# Designing an antibody against a Vibrio ParE-like toxin domain

The target is a ParE-like toxin domain-containing protein from Vibrio.

Target sequence: MSIKHKGKVSASVYNRALKALQTVRPRRMKESGFLSIKVNYQYRLLNRGKGWELMTHERYNRYV

Starting antibody Fv, numbered sequentially along each chain: VH: EVQLVQSGAEVKKPGSSVKVSCKASGGTFSNIDISWVRQAPGQGLEWMGGIYLSYGTTNYAQKFQGRVTITADESTSTAYMELSSLRSEDTAVYYCARGYDSEIPHFIWGQGTLVTVSS VL: NFMLTQPHSVSESPGKTVTISCTRSSGDDPLGPVYWYQQRPGSAPTTVIYRNSNRPSGVPDRFSGSIDSSSNSASLTISGLKTEDEADYYCQSLDPDTDHEVFGGGTKLTVL

Computed backbone of the complex, before any changes:
Amino acid sequence: MSIKHKGKVSASVYNRALKALQTVRPRRMKESGFLSIKVNYQYRLLNRGKGWELMTHERYNRYV
Amino acid sequence: EVQLVQSGAEVKKPGSSVKVSCKASGGTFSNIDISWVRQAPGQGLEWMGGIYLSYGTTNYAQKFQGRVTITADESTSTAYMELSSLRSEDTAVYYCARGYDSEIPHFIWGQGTLVTVSS
Amino acid sequence: NFMLTQPHSVSESPGKTVTISCTRSSGDDPLGPVYWYQQRPGSAPTTVIYRNSNRPSGVPDRFSGSIDSSSNSASLTISGLKTEDEADYYCQSLDPDTDHEVFGGGTKLTVL
Repeated sequence: MSIKHKGKVSASVYNRALKALQTVRPRRMKESGFLSIKVNYQYRLLNRGKGWELMTHERYNRYV
Repeated sequence: EVQLVQSGAEVKKPGSSVKVSCKASGGTFSNIDISWVRQAPGQGLEWMGGIYLSYGTTNYAQKFQGRVTITADESTSTAYMELSSLRSEDTAVYYCARGYDSEIPHFIWGQGTLVTVSS
Repeated sequence: NFMLTQPHSVSESPGKTVTISCTRSSGDDPLGPVYWYQQRPGSAPTTVIYRNSNRPSGVPDRFSGSIDSSSNSASLTISGLKTEDEADYYCQSLDPDTDHEVFGGGTKLTVL
């Protein structure tokens, strides 16, 4: 199981994302249909049909 | 209030380079994108590239790959765009635009920097 | 690949309503969130709509945005047209394959 991300993210955030992926039921976004998991206030996991990507909330808002 | 202030107008000769600065004030600098967009006289907006500050990565439009370099200095909250091998068709107003945060979820634009490339 | 097409110009009388379209070129991915900018002559662009339909503070509610997912298009609608609305209007979205910003070609609005 791997999570894609751009640039560096802290080990703390990455480990939270791994845990969230295993424990949280994804939300389907209304307009895009993509799957989403909140990691914390600043980070989201997004799946656009090609695997899970970890990104900042601000970047995530560009896709959903 | 979030603001972007760009360096002043420049007149350059063909074959030279220009480096435009974009200083941000207000808001967080480290979690945003900075884009560079230019506009030739009478023309539309053209994206040149940008920098993802949270990731430290850059993206360049195909047209400018190899001629443009975008950098940032987080300690001064300043982004830079350098365009090399200038030609007359590079005459344009160059804008920086600050992307997205929780308070301002859209671009905030700098005032623009006119770069004139004269023969 | 990813292009946004706008009409080159539109015109309408004061007090009337105009709609400016923004259509994504064909592709596999849906059109993502769309942003609209107003640019008056000699000025930097300013945002009038973000994320399809939201207005920044200070933008009149006669500016509205919408999307049509079935046609991969977005629309900016300006009702109650005023002469100060005469400007160039650009749509923008992100190409999700390259993470490049894509601008429409711009639409010149004339208020007659």

All structures and binding changes here come from computation, not measurement.

## Around the target's Lys6, Arg62 and Tyr63

One variant takes heavy-chain threonine 57 to asparagine and light-chain tyrosine 35 to tryptophan. Which bin fits: stronger binder, weaker binder, or no change?

Result: Weaker binder, by prediction. In the parent (the best design so far), light-chain Tyr35 rests against target Arg62, while heavy-chain Thr57 has no consistent contact. The variant cannot be placed reliably on the target. Tryptophan may be too bulky beside Arg62, but either edit could be responsible.

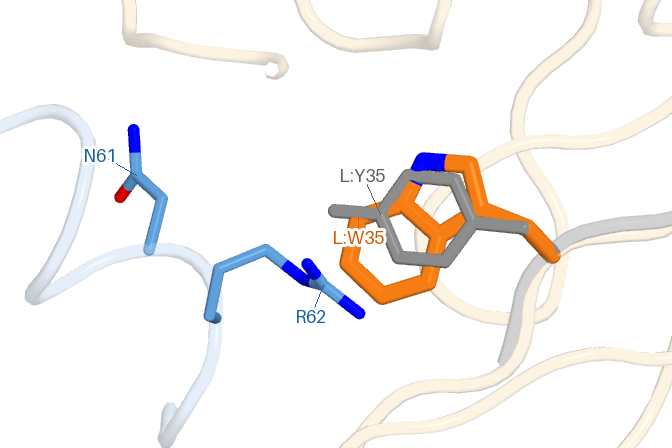
Light-chain tyrosine 35 to tryptophan, overlaid on the parent's pose, with the old side chain gray, the new one orange, and target Asn61 and Arg62 blue. Only one of the repeated predictions is pictured each time, with dashes for its possible hydrogen bonds; the text follows the consensus of the predictions, so the two can differ.

Light-chain leucine 94 to asparagine: keep or toss?

Result: Toss; predicted binding worsens. The leucine sits against target Arg62 and Tyr63, and no dependable pose emerges with asparagine. A polar amide is probably a poor substitute for a hydrophobic side chain beside an aromatic ring and arginine's carbon stem.

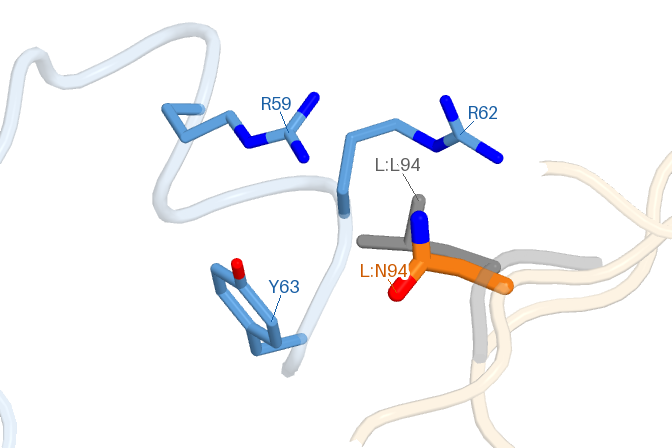
Light-chain leucine 94 to asparagine, overlaid on the parent's pose, with target Arg59, Arg62 and Tyr63.

What happens to binding on changing heavy-chain tyrosine 55 to glutamine?

Result: It is predicted to go down. The tyrosine lies against the target loop at Lys6 and Gly7, whereas the variant's placement is uncertain. A broad ring plausibly covers the lysine stem and glycine backbone better than flexible glutamine can.

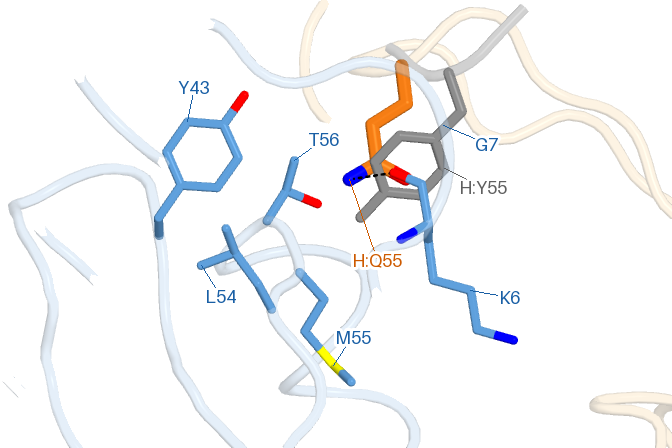
Heavy-chain tyrosine 55 to glutamine, with target residues including Lys6, Gly7 and Thr56.

In the model, does light-chain aspartate 99 to glutamate tighten or loosen the complex?

Result: It loosens the modelled complex. The aspartate forms salt bridges with target Lys6 and Arg59 and hydrogen-bonds to target Tyr63. Glutamate keeps the charge but yields no trustworthy pose, suggesting that side-chain length matters here.

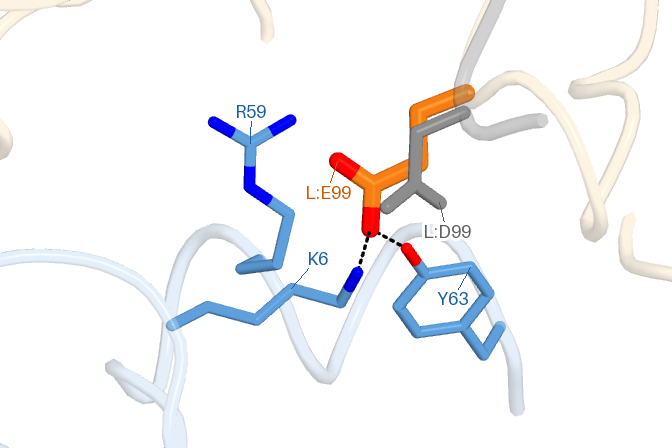
Light-chain aspartate 99 to glutamate, with target Lys6, Arg59 and Tyr63.

Your budget covers only variants that improve binding. Does light-chain glutamate 101 to histidine qualify?

Result: It doesn't; computed binding goes down. The glutamate forms a salt bridge with target Arg62. The variant's contacts are unresolved, but histidine, mostly uncharged at neutral pH, is unlikely to replace that attraction.

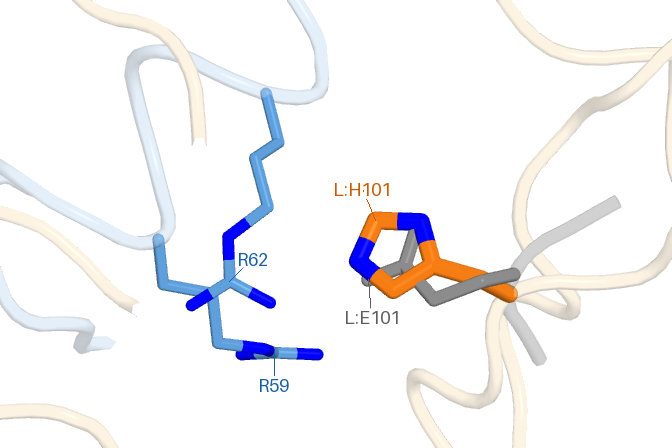
Light-chain glutamate 101 to histidine, with target Arg59 and Arg62.

## The heavy-chain loops and CDR-L1

Where does heavy-chain threonine 57 to histidine belong: stronger binder, weaker binder, or no change?

Result: Weaker binder, as modelled. The threonine has no regular target partner and the variant has no clear pose, so contacts do not explain the drop. With the earlier asparagine variant, this hints that threonine may support the shape of CDR-H2.

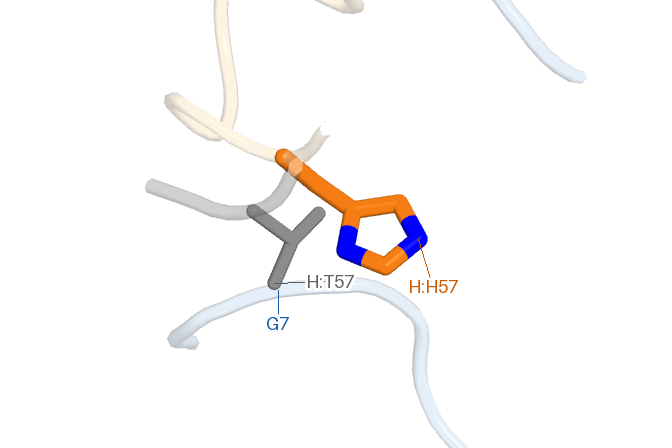
Heavy-chain threonine 57 to histidine, with target Gly7.

Heavy-chain tyrosine 100 to lysine, together with light-chain aspartate 29 to glutamate: keep or toss?

Result: Toss; binding is expected to worsen. Heavy-chain Tyr100 leans on target Arg62 and hydrogen-bonds to it, while light-chain Asp29 makes no lasting contact. The variant's binding mode is unclear. Lysine could repel the arginine, though neither edit is tested alone.

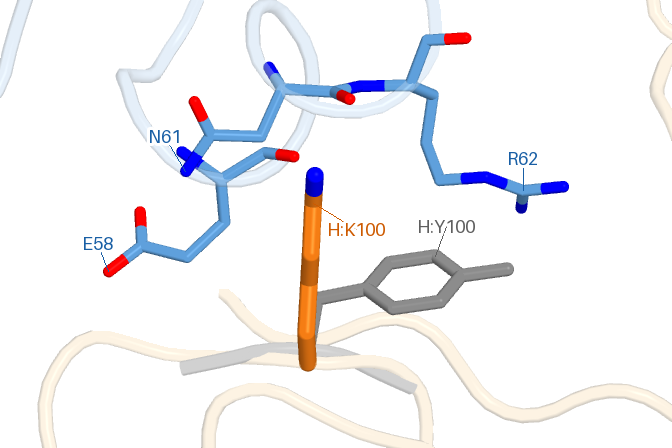
Heavy-chain tyrosine 100 to lysine, overlaid on the parent's pose, with target Glu58, Asn61 and Arg62.

What happens to binding when a variant takes heavy-chain asparagine 31 to tyrosine and light-chain proline 33 to aspartate?

Result: It goes down in the prediction. Light-chain Pro33 nestles against target Arg62, Tyr63 and Val64, while heavy-chain Asn31 has no stable partner. No convincing pose emerges for the variant. Trading proline's rigid, nonpolar ring for a charge may spoil the fit, but the new tyrosine could also contribute.

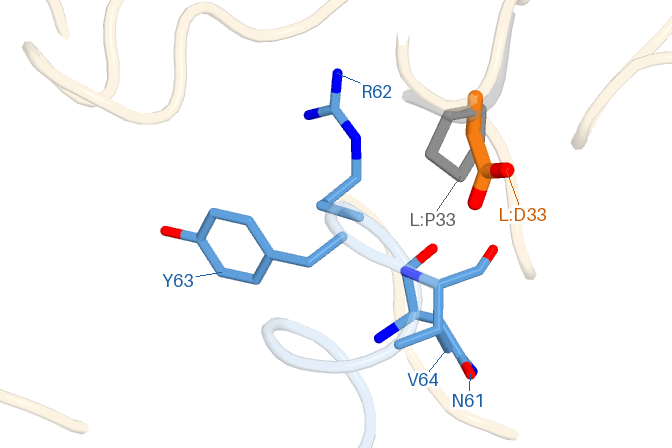
Light-chain proline 33 to aspartate, overlaid on the parent's pose, with target Asn61 through Val64.

Does light-chain aspartate 29 to glutamine tighten or loosen the modelled complex?

Result: It tightens the modelled complex, and this variant replaces the starting design as the parent. Neither residue consistently touches the target, so direct contacts do not account for the gain. Removing a charge from the acidic CDR-L1 loop may help indirectly.

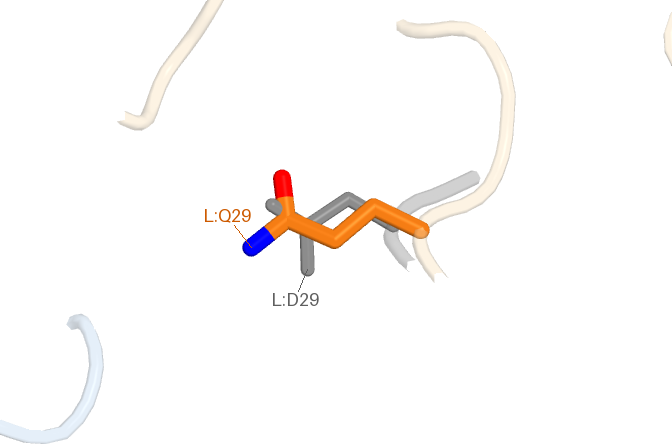
Light-chain aspartate 29 to glutamine, with the old binder overlaid on the new pose and no target residue close enough to draw.

If only improved binders earn a place, does heavy-chain isoleucine 104 to threonine qualify?

Result: It doesn't; predicted binding is about flat, so the parent stays. Neither side chain engages the target steadily. Elsewhere, heavy-chain Tyr100 and light-chain Tyr35 lose their contacts with target Arg62, which suggests that some contacts around this arginine are dispensable.

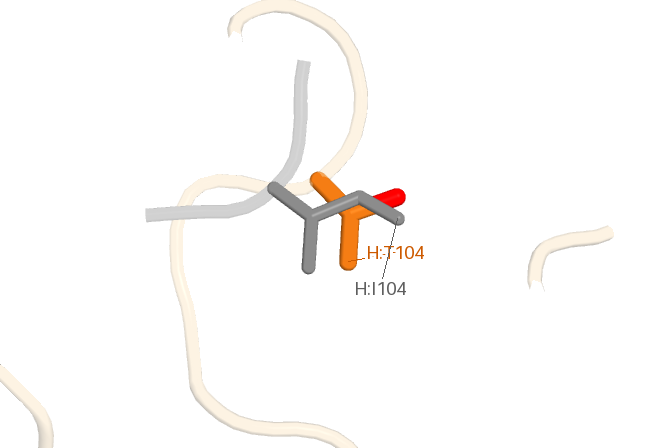
Heavy-chain isoleucine 104 to threonine, with the old binder overlaid on the new pose and no target residue within drawing range.

Which bin takes heavy-chain aspartate 33 to glutamine plus heavy-chain serine 54 to threonine: stronger binder, weaker binder, or no change?

Result: Weaker binder, according to the model. Heavy-chain Asp33 pairs with the positive charge of target Arg59, while heavy-chain Ser54 has no persistent contact. The variant cannot be positioned with confidence. Losing the salt bridge is a plausible cost, but the effects of the two edits cannot be separated.

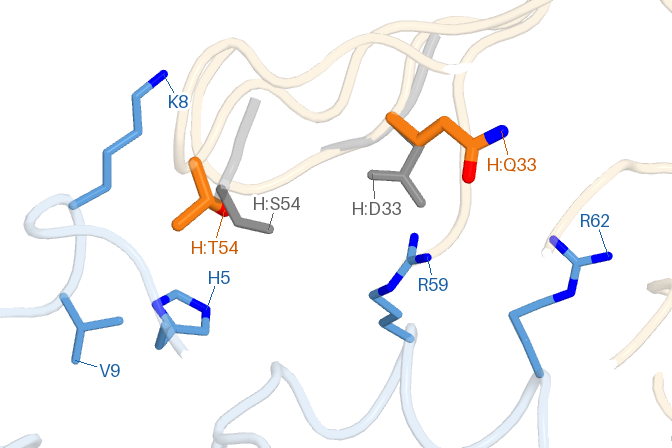
Heavy-chain aspartate 33 to glutamine and serine 54 to threonine, overlaid on the parent's pose, with target residues including Lys8, Arg59 and Arg62.

Heavy-chain histidine 106 to phenylalanine: keep or toss?

Result: Keep; predicted binding improves, and the edit joins light-chain Gln29 in the parent. Neither ring holds a contact with the target, but the interface shifts. Heavy-chain Tyr55 gains a backbone-to-backbone hydrogen bond with target Lys8, and heavy-chain Ser102 settles against target His57.

In exchange, heavy-chain Tyr100 lets go of target Arg62, light-chain Asp99 loses its salt bridge to target Arg59, and heavy-chain Asp33 ends up near the similarly charged target Glu58. Phenylalanine may act by changing how CDR-H3 sits within the antibody.

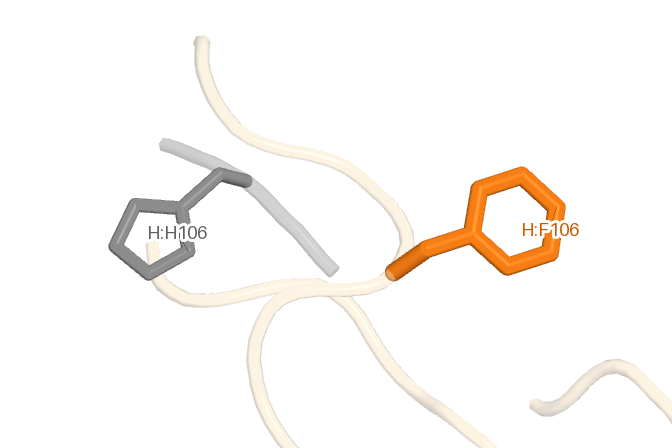
Heavy-chain histidine 106 to phenylalanine, with the old binder overlaid on the new pose and no target residue near enough to show.

## The light chain at the target's C-terminus

What happens to binding on changing light-chain glutamate 101 to glutamine?

Result: It is predicted to fall sharply. Glutamine has nearly the same shape as glutamate but cannot form the salt bridge to target Arg62, and the variant finds no reliable pose. Alongside the histidine result, this points to the negative charge as the important feature.

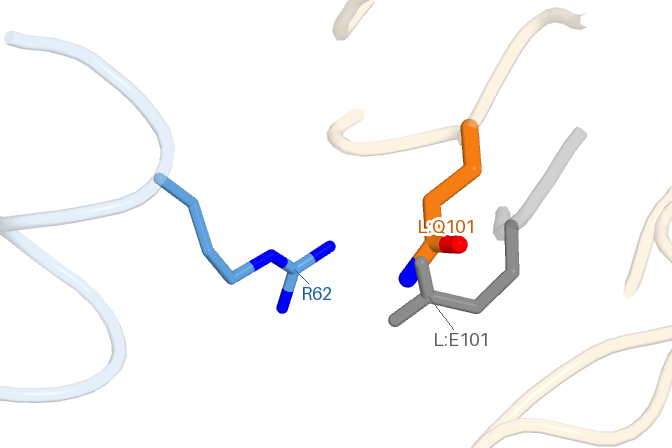
Light-chain glutamate 101 to glutamine, with target Arg62.

In the model, do light-chain proline 30 to arginine and light-chain proline 96 to glutamine together tighten or loosen the complex?

Result: They tighten the modelled complex, and both enter the parent. Light-chain Pro30 has no regular contact, whereas Arg30 lies against target Ser32 and hydrogen-bonds to the backbone of target Tyr63. Light-chain Gln96 retains proline's backbone hydrogen bond to target Arg48 and its packing against Tyr63, and adds a hydrogen bond to the Tyr63 backbone.

Unlike proline, both new residues can donate hydrogen bonds. That may outweigh the accompanying loss of a bond between light-chain Arg51 and the backbone of target Val64.

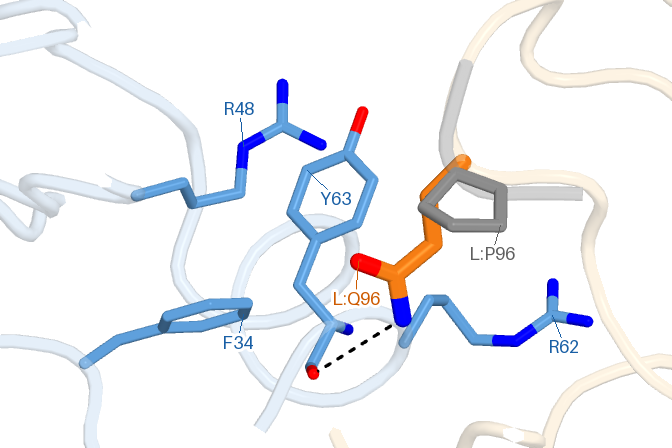
Light-chain proline 96 to glutamine, with target Phe34, Arg48, Arg62 and Tyr63.

On a budget reserved for better binders, does light-chain glutamine 96 to proline qualify?

Result: It doesn't; computed binding goes down. Proline still touches target Tyr63, but the position's hydrogen bonds to target Arg48 and the Tyr63 backbone disappear. Light-chain Arg30 also loses its bond to that backbone. This reversal isolates a contribution from glutamine when Arg30 is present, perhaps partly through steadying the arginine's contact. The separate value of Arg30 remains unknown.

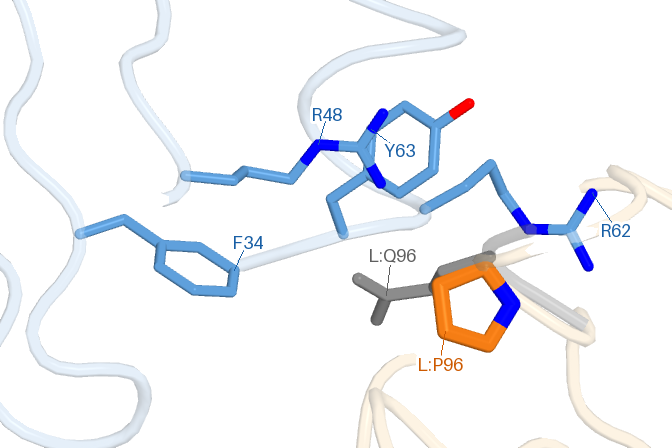
Light-chain glutamine 96 to proline, with target Phe34, Arg48, Arg62 and Tyr63.

## The whole interface

The best design overall: VH: EVQLVQSGAEVKKPGSSVKVSCKASGGTFSNIDISWVRQAPGQGLEWMGGIYLSYGTTNYAQKFQGRVTITADESTSTAYMELSSLRSEDTAVYYCARGYDSEIPFFIWGQGTLVTVSS VL: NFMLTQPHSVSESPGKTVTISCTRSSGDQRLGPVYWYQQRPGSAPTTVIYRNSNRPSGVPDRFSGSIDSSSNSASLTISGLKTEDEADYYCQSLDQDTDHEVFGGGTKLTVL

It carries heavy-chain histidine 106 to phenylalanine and three light-chain edits: aspartate 29 to glutamine, proline 30 to arginine and proline 96 to glutamine. Its predicted binding is far better than the starting design's, with moderate confidence in the modelled interface.

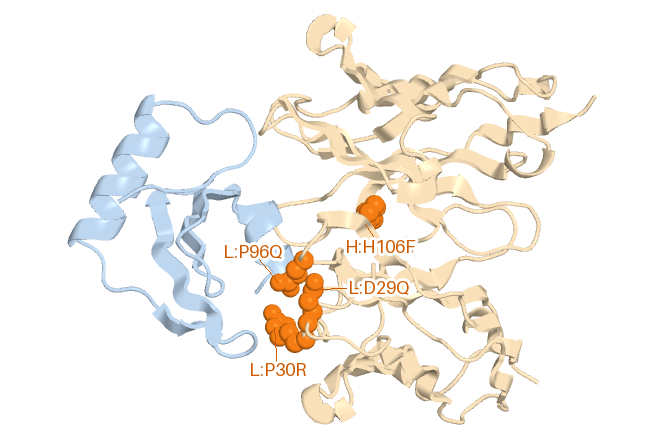
The final complex, with the target pale blue, the binder pale orange, and side chains that differ from the start as orange spheres.

The predictions favor a binder that surrounds target Arg62 and Tyr63 and meets the site's positive charges with well-placed acids. The clearest preference is for light-chain Glu101 opposite Arg62. At light-chain position 99, facing target Lys6 and Tyr63, aspartate is favored over the longer glutamate.

For packing, they favor hydrophobic light-chain Leu94 against target Arg62 and Tyr63, and aromatic heavy-chain Tyr55 by target Lys6. Light-chain Pro33 and Tyr35 and heavy-chain Asp33 also look worth retaining, although that evidence comes from paired edits. The backbone of target Tyr63 suits hydrogen-bond donors, supplied by light-chain Gln96 alongside Arg30. Away from direct contacts, the predictions prefer neutral light-chain Gln29, nonpolar heavy-chain Phe106 and the original heavy-chain Thr57.

On these predictions, the edits to avoid are those that neutralize light-chain Glu101, lengthen light-chain Asp99, swap light-chain Leu94 or heavy-chain Tyr55 for a polar amide, or restore proline at light-chain position 96.